# Designing a minibinder for a Bacteroides response regulator

The target is a response regulator transcription factor from Bacteroides, or possibly one domain of it.

Target sequence: MKILVIEDELATVRGSFELANLYAFDGNLQITFVVKSQDVNFQHMNEYAVVFVDISLANNSQMDGFSIMKKIHDEQPDILNKTIILTGNNKIEEKLQDQDVDFQKIKIVYKPASYKTIASVIKEKTERH

Starting binder: SEEERELEEQRAVSIIYELVKKYKYNGGYEEPLVEALRRHGIRRPRYIVRKYPRLIEKFVREARAQ

Co-folded model of the target and the binder:
């Protein structure tokens, strides 16, 4: 099962994803970490069962997380159903209301996220409709 | 609390990954990993290093493939 994680500060999340894989998925997840928006292969995003997008990518990326979400919506909207926002910002819901596209139904995971939370949301997206 | 220990352990795994990738850790001696965890305030650094030997091996293999 393939998981994409778009996050520029991997030190904040790597351990939670690796331990989620170890404890909840027997190490069977194939997790791809991408630190810059320009390294994301949007044409092959349908290969991933779950996509995590950090909203705060702007520092070294050509696109911030909102721009990534909009591109997904416009070009491959079926992927939004398996997309999860990863954020340290507790005001993210206000910022989502300001977007041209309604992202309010998208699952939000707040950092720091435990490996149990990461495992739970992956299971939610892959085991239920 | 147990949640605090879980978050600390996740942070420790991230530190180990960074050491393996950025600082040319090649396996063999656990002490560079233990010392890095201790410097970051991890309370049981040797226990954590010894708890995840296969995960650390995976990190080393991935670093070599690049």

All structures and outcomes here are computed predictions, untested by experiment.

## The middle of helix 1 and the opposite flank

Step 1 makes two changes in the binder's helix 1, V13K and E18V. Val13 rests against the target's Gly15 and Leu19, while binder Glu18 has no lasting contact. By the model's reckoning, the variant is a much weaker binder than the starting design. No reliable pose emerges. A charged lysine may suit this nonpolar patch poorly, but the two changes cannot be separated.

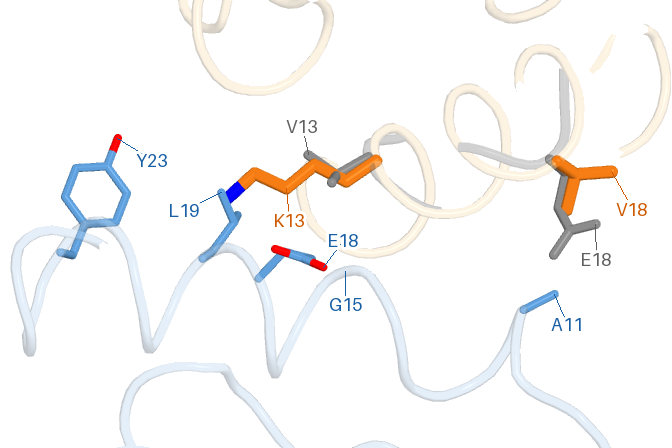
V13K and E18V, laid onto the earlier pose near target Gly15 and Leu19, with old side chains gray, new ones orange and target residues blue. Each close-up shows one of several predicted models, with close polar atoms joined by dashes; the description keeps to bonds found in a majority of the models.

Step 2 is K58R, in helix 4, where Lys58 forms a salt bridge with target Glu18. The variant is predicted to bind as well as the starting design, which is retained. Arginine makes the same bridge, so either positive side chain seems to serve.

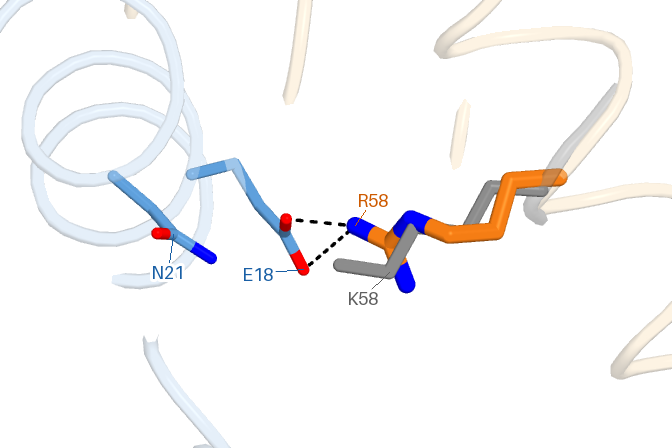
K58R beside target Glu18 and Asn21.

Step 3 pairs Q10K with Y17V, both in helix 1. Gln10 lies against target Gly15, Ser16, Ser114 and Tyr115 and hydrogen-bonds to the backbone of Ala113 and Tyr115. Tyr17 leans on and hydrogen-bonds to target Arg14. The variant's modelled binding falls far short of the starting design's. The model cannot place it with confidence, and either change could be responsible.

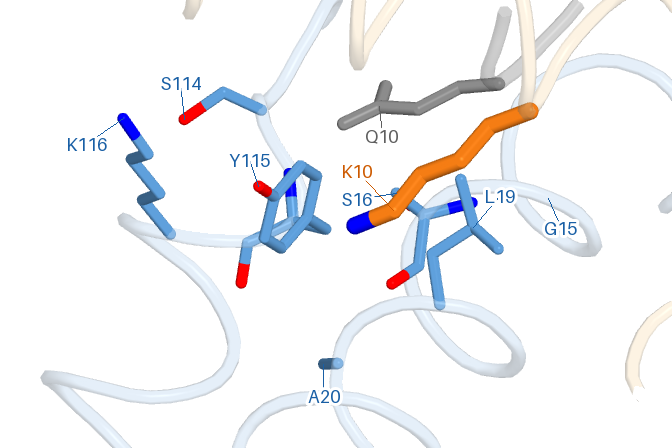
Q10K, laid onto the earlier pose near target Gly15, Ser16, Ser114 and Tyr115.

Step 4 is K51R, in helix 3, where Lys51 just brushes target Tyr23. The change leaves predicted binding about the same and is not kept. Arginine adds a hydrogen bond to Tyr23, perhaps worth little where water competes for both partners.

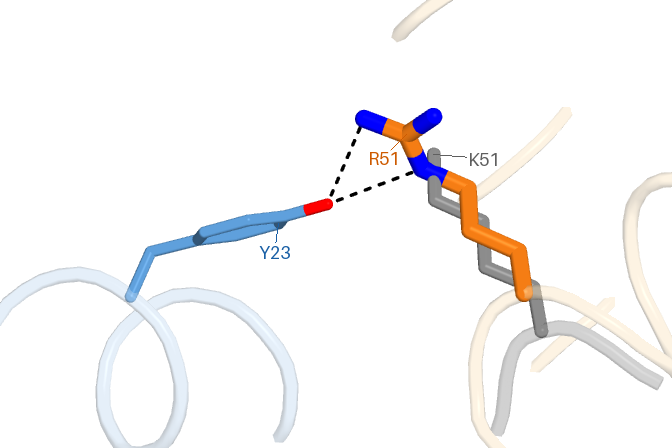
K51R beside target Tyr23.

## The interface's edges

Step 5 is E3L, near the start of helix 1, where Glu3 makes no stable contact with the target. With this change, affinity will probably increase, and the variant becomes the best design so far. Leu3 only grazes target Ser114, which explains little. Leucine may steady the helix or remove an unhelpful charge.

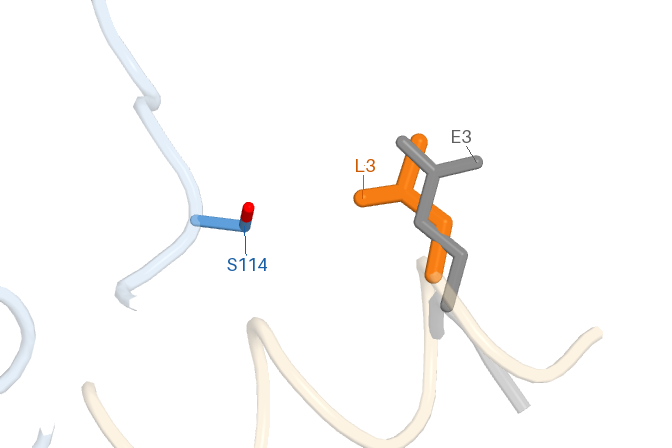
E3L beside target Ser114.

Step 6 tries K58R on the Leu3 design, again replacing the lysine that pairs with target Glu18. The model rates the variant level with the best design so far, so Lys58 stays. The salt bridge persists, suggesting that charge matters more here than shape.

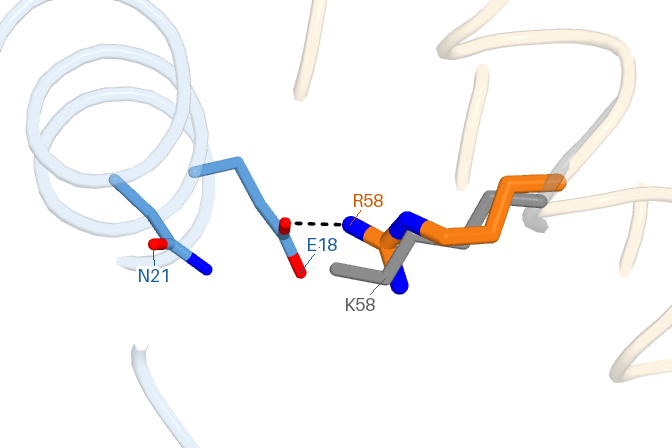
K58R near target Glu18 and Asn21.

Step 7 is N26R, in a binder loop where Asn26 has no regular partner on the target. The variant is a stronger predicted binder and becomes the best design so far. Arg26 has no partner either, so contacts do not explain the gain.

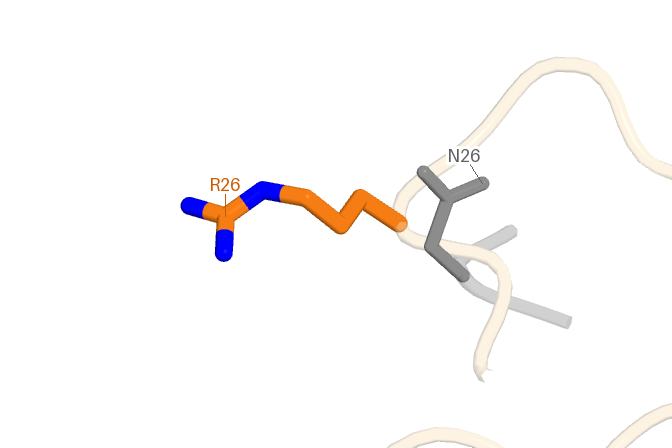
N26R, with no target residue close enough to be drawn.

## Position 10 and the Tyr23 rim

Step 8 combines L3E and Q10N. Leu3 grazes target Ser114, while Gln10 sits against Gly15, Ser16 and Ser114 and bonds to the backbone of Ala113 and Tyr115. In the model, the variant greatly underperforms the best design so far. Glu3 loses its contact, and Asn10 touches and hydrogen-bonds to Ser16 alone, although binder Leu7 gains target Ala113. Asparagine may be too short to reach glutamine's backbone partners, but the step also undoes a favorable change.

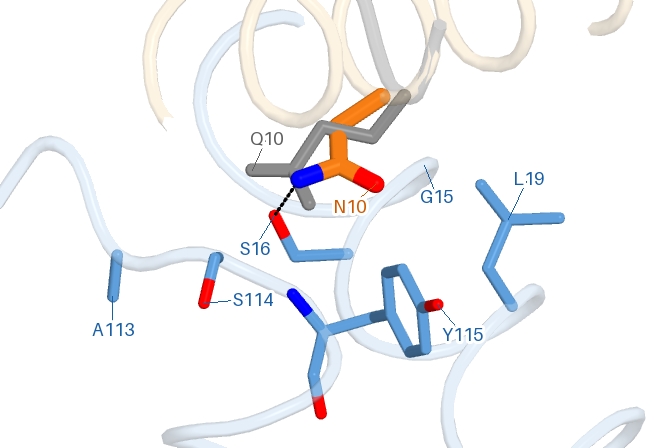
Q10N near target Ser16, Ala113 and Tyr115.

Step 9 combines Q10G and K21A, both in helix 1. Gln10 has the contacts just described, and Lys21 has no steady ones. Together the changes strengthen predicted binding, and both enter the best design so far. Gly10 lightly touches target Gly15, Ser16 and Leu19, while Ala21 stays out of contact. Binder Glu6 now meets and hydrogen-bonds to target Ser114, and Leu7 reaches Ala113. Removing the side chain may let the helix settle closer, though K21A could share the credit.

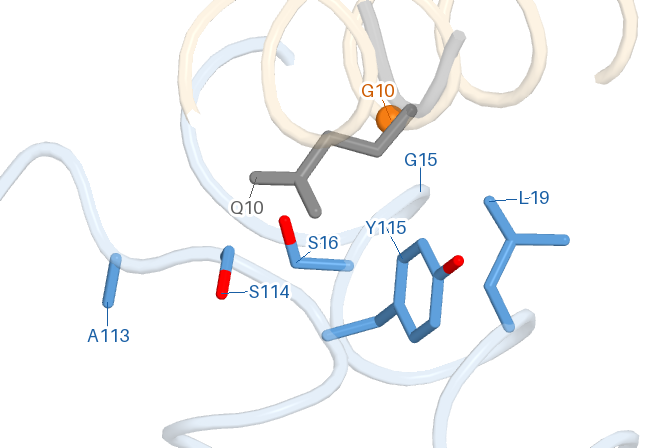
Q10G near target Gly15, Ser16 and Leu19.

Step 10 is K51L, replacing the lysine that brushes target Tyr23. Affinity is expected to decrease, so Lys51 stays. Leucine touches Tyr23 just as lightly, leaving the loss unexplained by contacts. Since arginine is tolerated, the position may prefer a long, positive side chain.

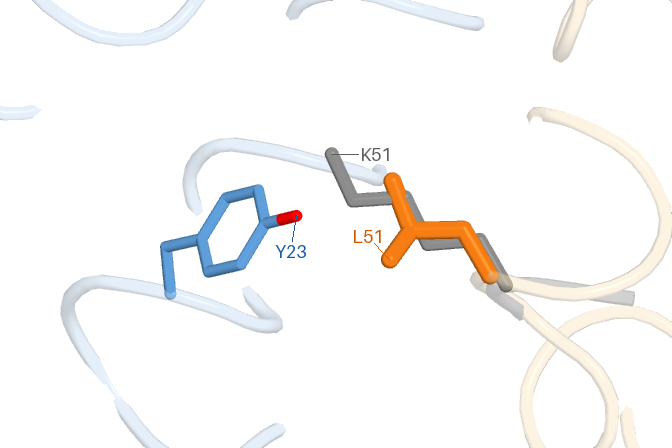
K51L beside target Tyr23.

## Facing the target's helix from Ala11 to Leu22

Step 11 is S14F, in helix 1. Ser14 nestles against target Ala11 and hydrogen-bonds to the backbone of Ala11 and Gly15. By the model's reckoning, the variant binds far more weakly than the best design so far. Phe14 contacts target Leu10, Ala11 and Arg14, binder Glu9 reaches target Leu19, and binder Tyr17 bonds to Arg14. Serine's hydrogen bonds are gone, however, and the ring probably crowds a close approach to the backbone.

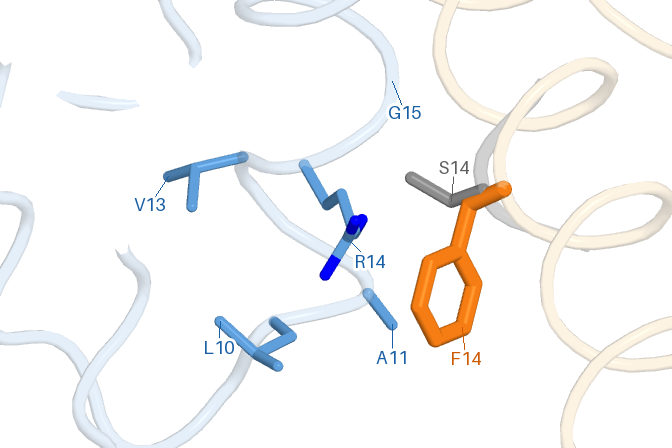
S14F near target Leu10, Ala11, Arg14 and Gly15.

Step 12 is L55K, in helix 4, where Leu55 lies against target Glu18. The variant is a much weaker predicted binder and is dropped. Lys55 forms a salt bridge with Glu18 and touches target Leu22, but binder Lys58 loses its own bridge. The new lysine apparently competes for the same partner, trading away leucine's nonpolar surface for no extra ion pair.

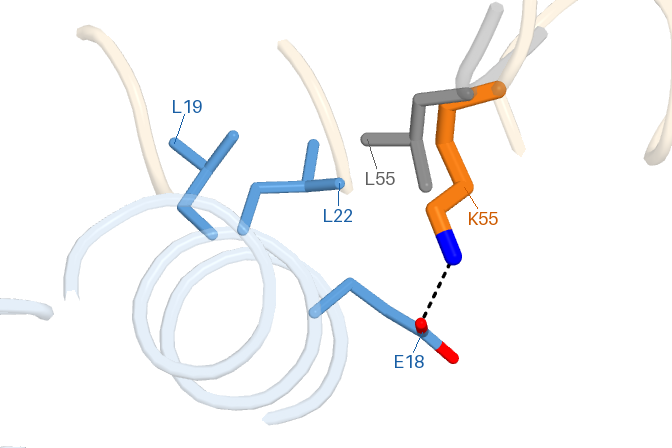
L55K near target Glu18, Leu19 and Leu22.

Step 13 pairs L3F with L55M. Leu3 grazes target Ser114, and Leu55 rests on target Glu18. The variant's modelled binding trails the best design so far. Phe3 contacts Ser114 more fully, but Met55 shifts to target Leu19 and the Lys58 bridge disappears. That rearrangement may be costly, though this step cannot apportion the loss.

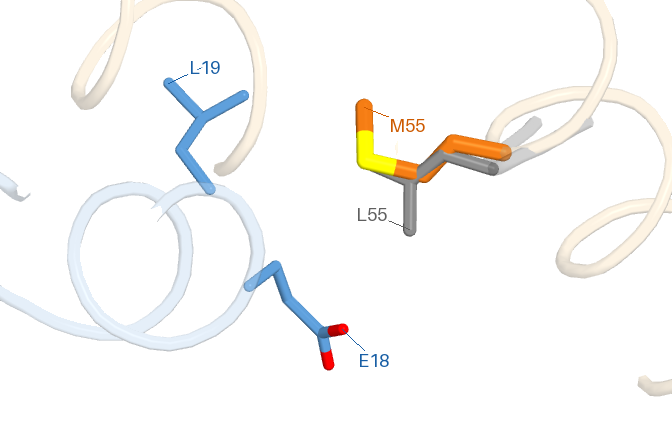
L55M near target Glu18 and Leu19.

## Helix 1 along target residues 112 to 116, and helix 4

Step 14 is G10S, where Gly10 skims target Gly15, Ser16 and Leu19. The change weakens predicted binding, so glycine stays. Ser10 presses on Gly15 and Ser16 and hydrogen-bonds to Ser16, but binder Glu6 lets go of target Ser114. Even a small side chain may hold the helix away from its preferred seat.

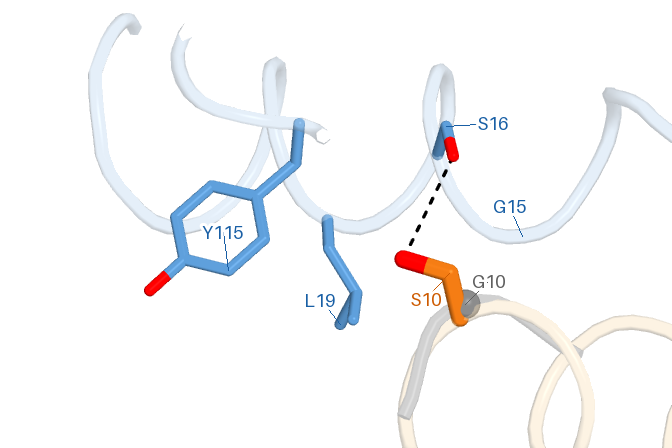
G10S near target Gly15 and Ser16.

Step 15 is E6Q. Glu6 lies along target Ser114, Tyr115 and Lys116, hydrogen-bonding to the serine and forming a salt bridge with the lysine. Affinity will probably fall, and the change is discarded. Gln6 keeps the packing and hydrogen bond but cannot form the bridge, and binder Glu2 also loses its bridge to Lys116. The similar shapes point to negative charge as the missing ingredient.

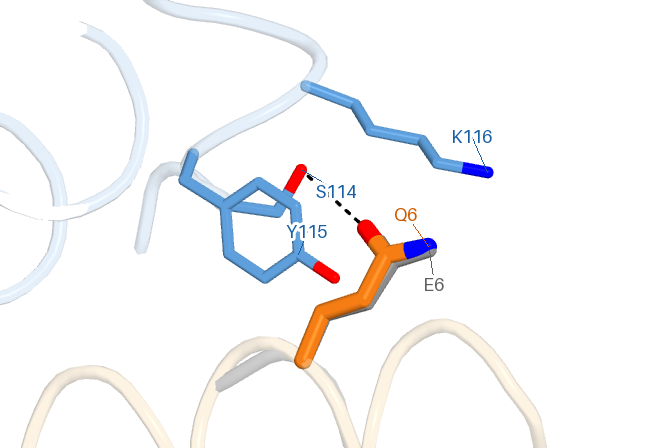
E6Q beside target Ser114, Tyr115 and Lys116.

Step 16 is L7F, where Leu7 fits against the target loop of Pro112, Ala113 and Ser114. The model makes the variant a far weaker binder than the best design so far. Phe7 touches the same residues, so the contacts offer no explanation. A rigid ring may simply fit this loop less well.

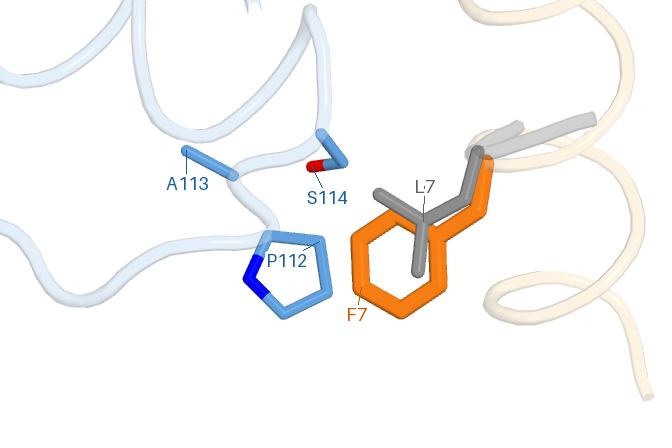
L7F against target Pro112, Ala113 and Ser114.

Step 17 combines G10S and L19A in helix 1. Gly10 skims target Gly15, Ser16 and Leu19, while the binder's own Leu19 makes no lasting contact. The variant is a weaker predicted binder and is not kept. Ser10 again bonds to Ser16 while binder Glu6 loses Ser114, and Ala19 remains out of contact. Step 14 suggests that serine alone could account for this.

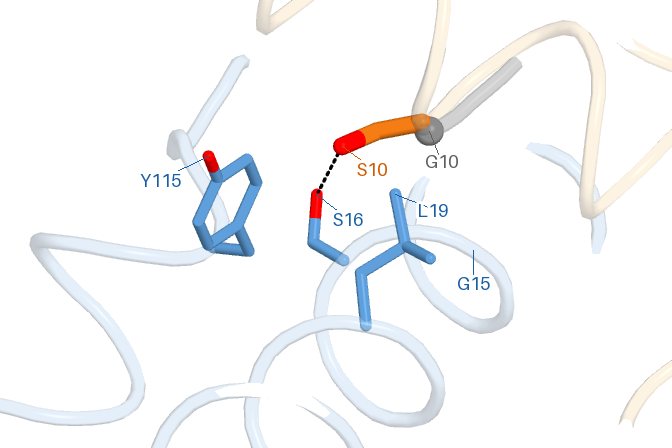
G10S near target Gly15, Ser16, Leu19 and Tyr115.

Step 18 is L55M alone, replacing the leucine against target Glu18. The variant's computed binding underperforms the best design so far. Met55 spreads across target Glu18, Leu19 and Leu22, and the Lys58 bridge survives, so lost contacts are not the explanation. Compact, branched leucine may fit better than the flexible chains of methionine or lysine.

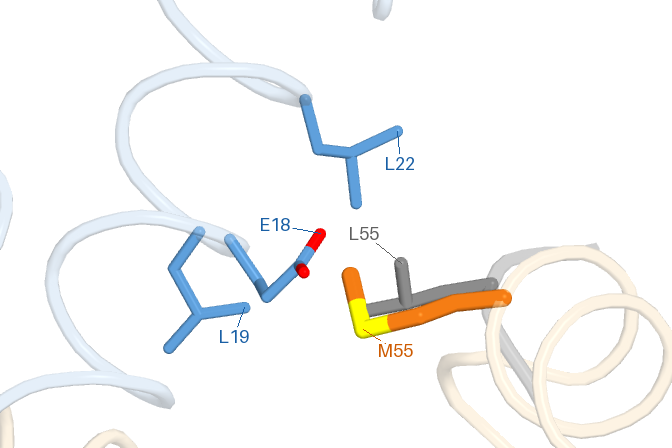
L55M near target Glu18, Leu19 and Leu22.

## What this target wants from a binder

The best design overall comes from step 9 and carries E3L, Q10G, K21A and N26R. It has a confidently modelled interface and is predicted to bind far better than the start.

Final binder: SELERELEEGRAVSIIYELVAKYKYRGGYEEPLVEALRRHGIRRPRYIVRKYPRLIEKFVREARAQ

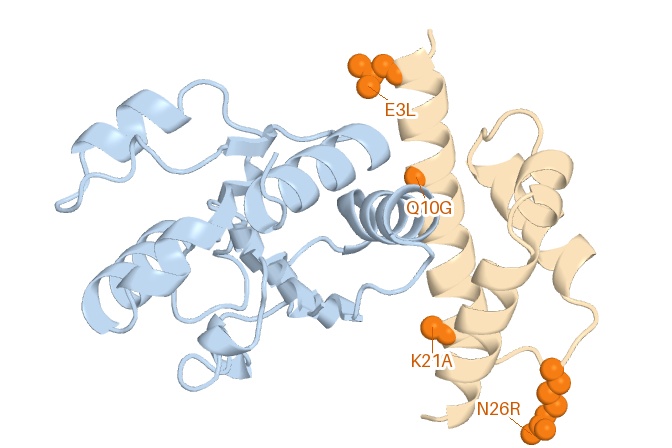
The final complex, with the target pale blue, the binder pale orange and side chains that differ from the start as orange spheres.

Along binder helix 1, the predictions favor negative Glu6, supported by Glu2, opposite target Lys116, and leucine at position 7 against Pro112 to Ser114. They prefer glycine to serine at position 10, and small, hydrogen-bonding Ser14 against the backbone of target Ala11 and Gly15. Binder Val13 and Tyr17 cover target Gly15, Leu19 and Arg14, though neither is tested alone.

On the other flank, they favor Leu55 and a lysine or arginine at position 58 around target Glu18, with lysine or arginine at 51 near target Tyr23. Binder Phe59 also meets Glu18, and Tyr52 contacts target Leu19, Leu22 and Tyr23, but neither is varied. Leu3 and Arg26 help in the model despite little or no contact.

The predictions disfavor phenylalanine at 7 or 14, neutral glutamine at 6, leucine at 51, and lysine or methionine at 55. An added contact is no guarantee of better predicted binding, especially when it displaces a neighbor's.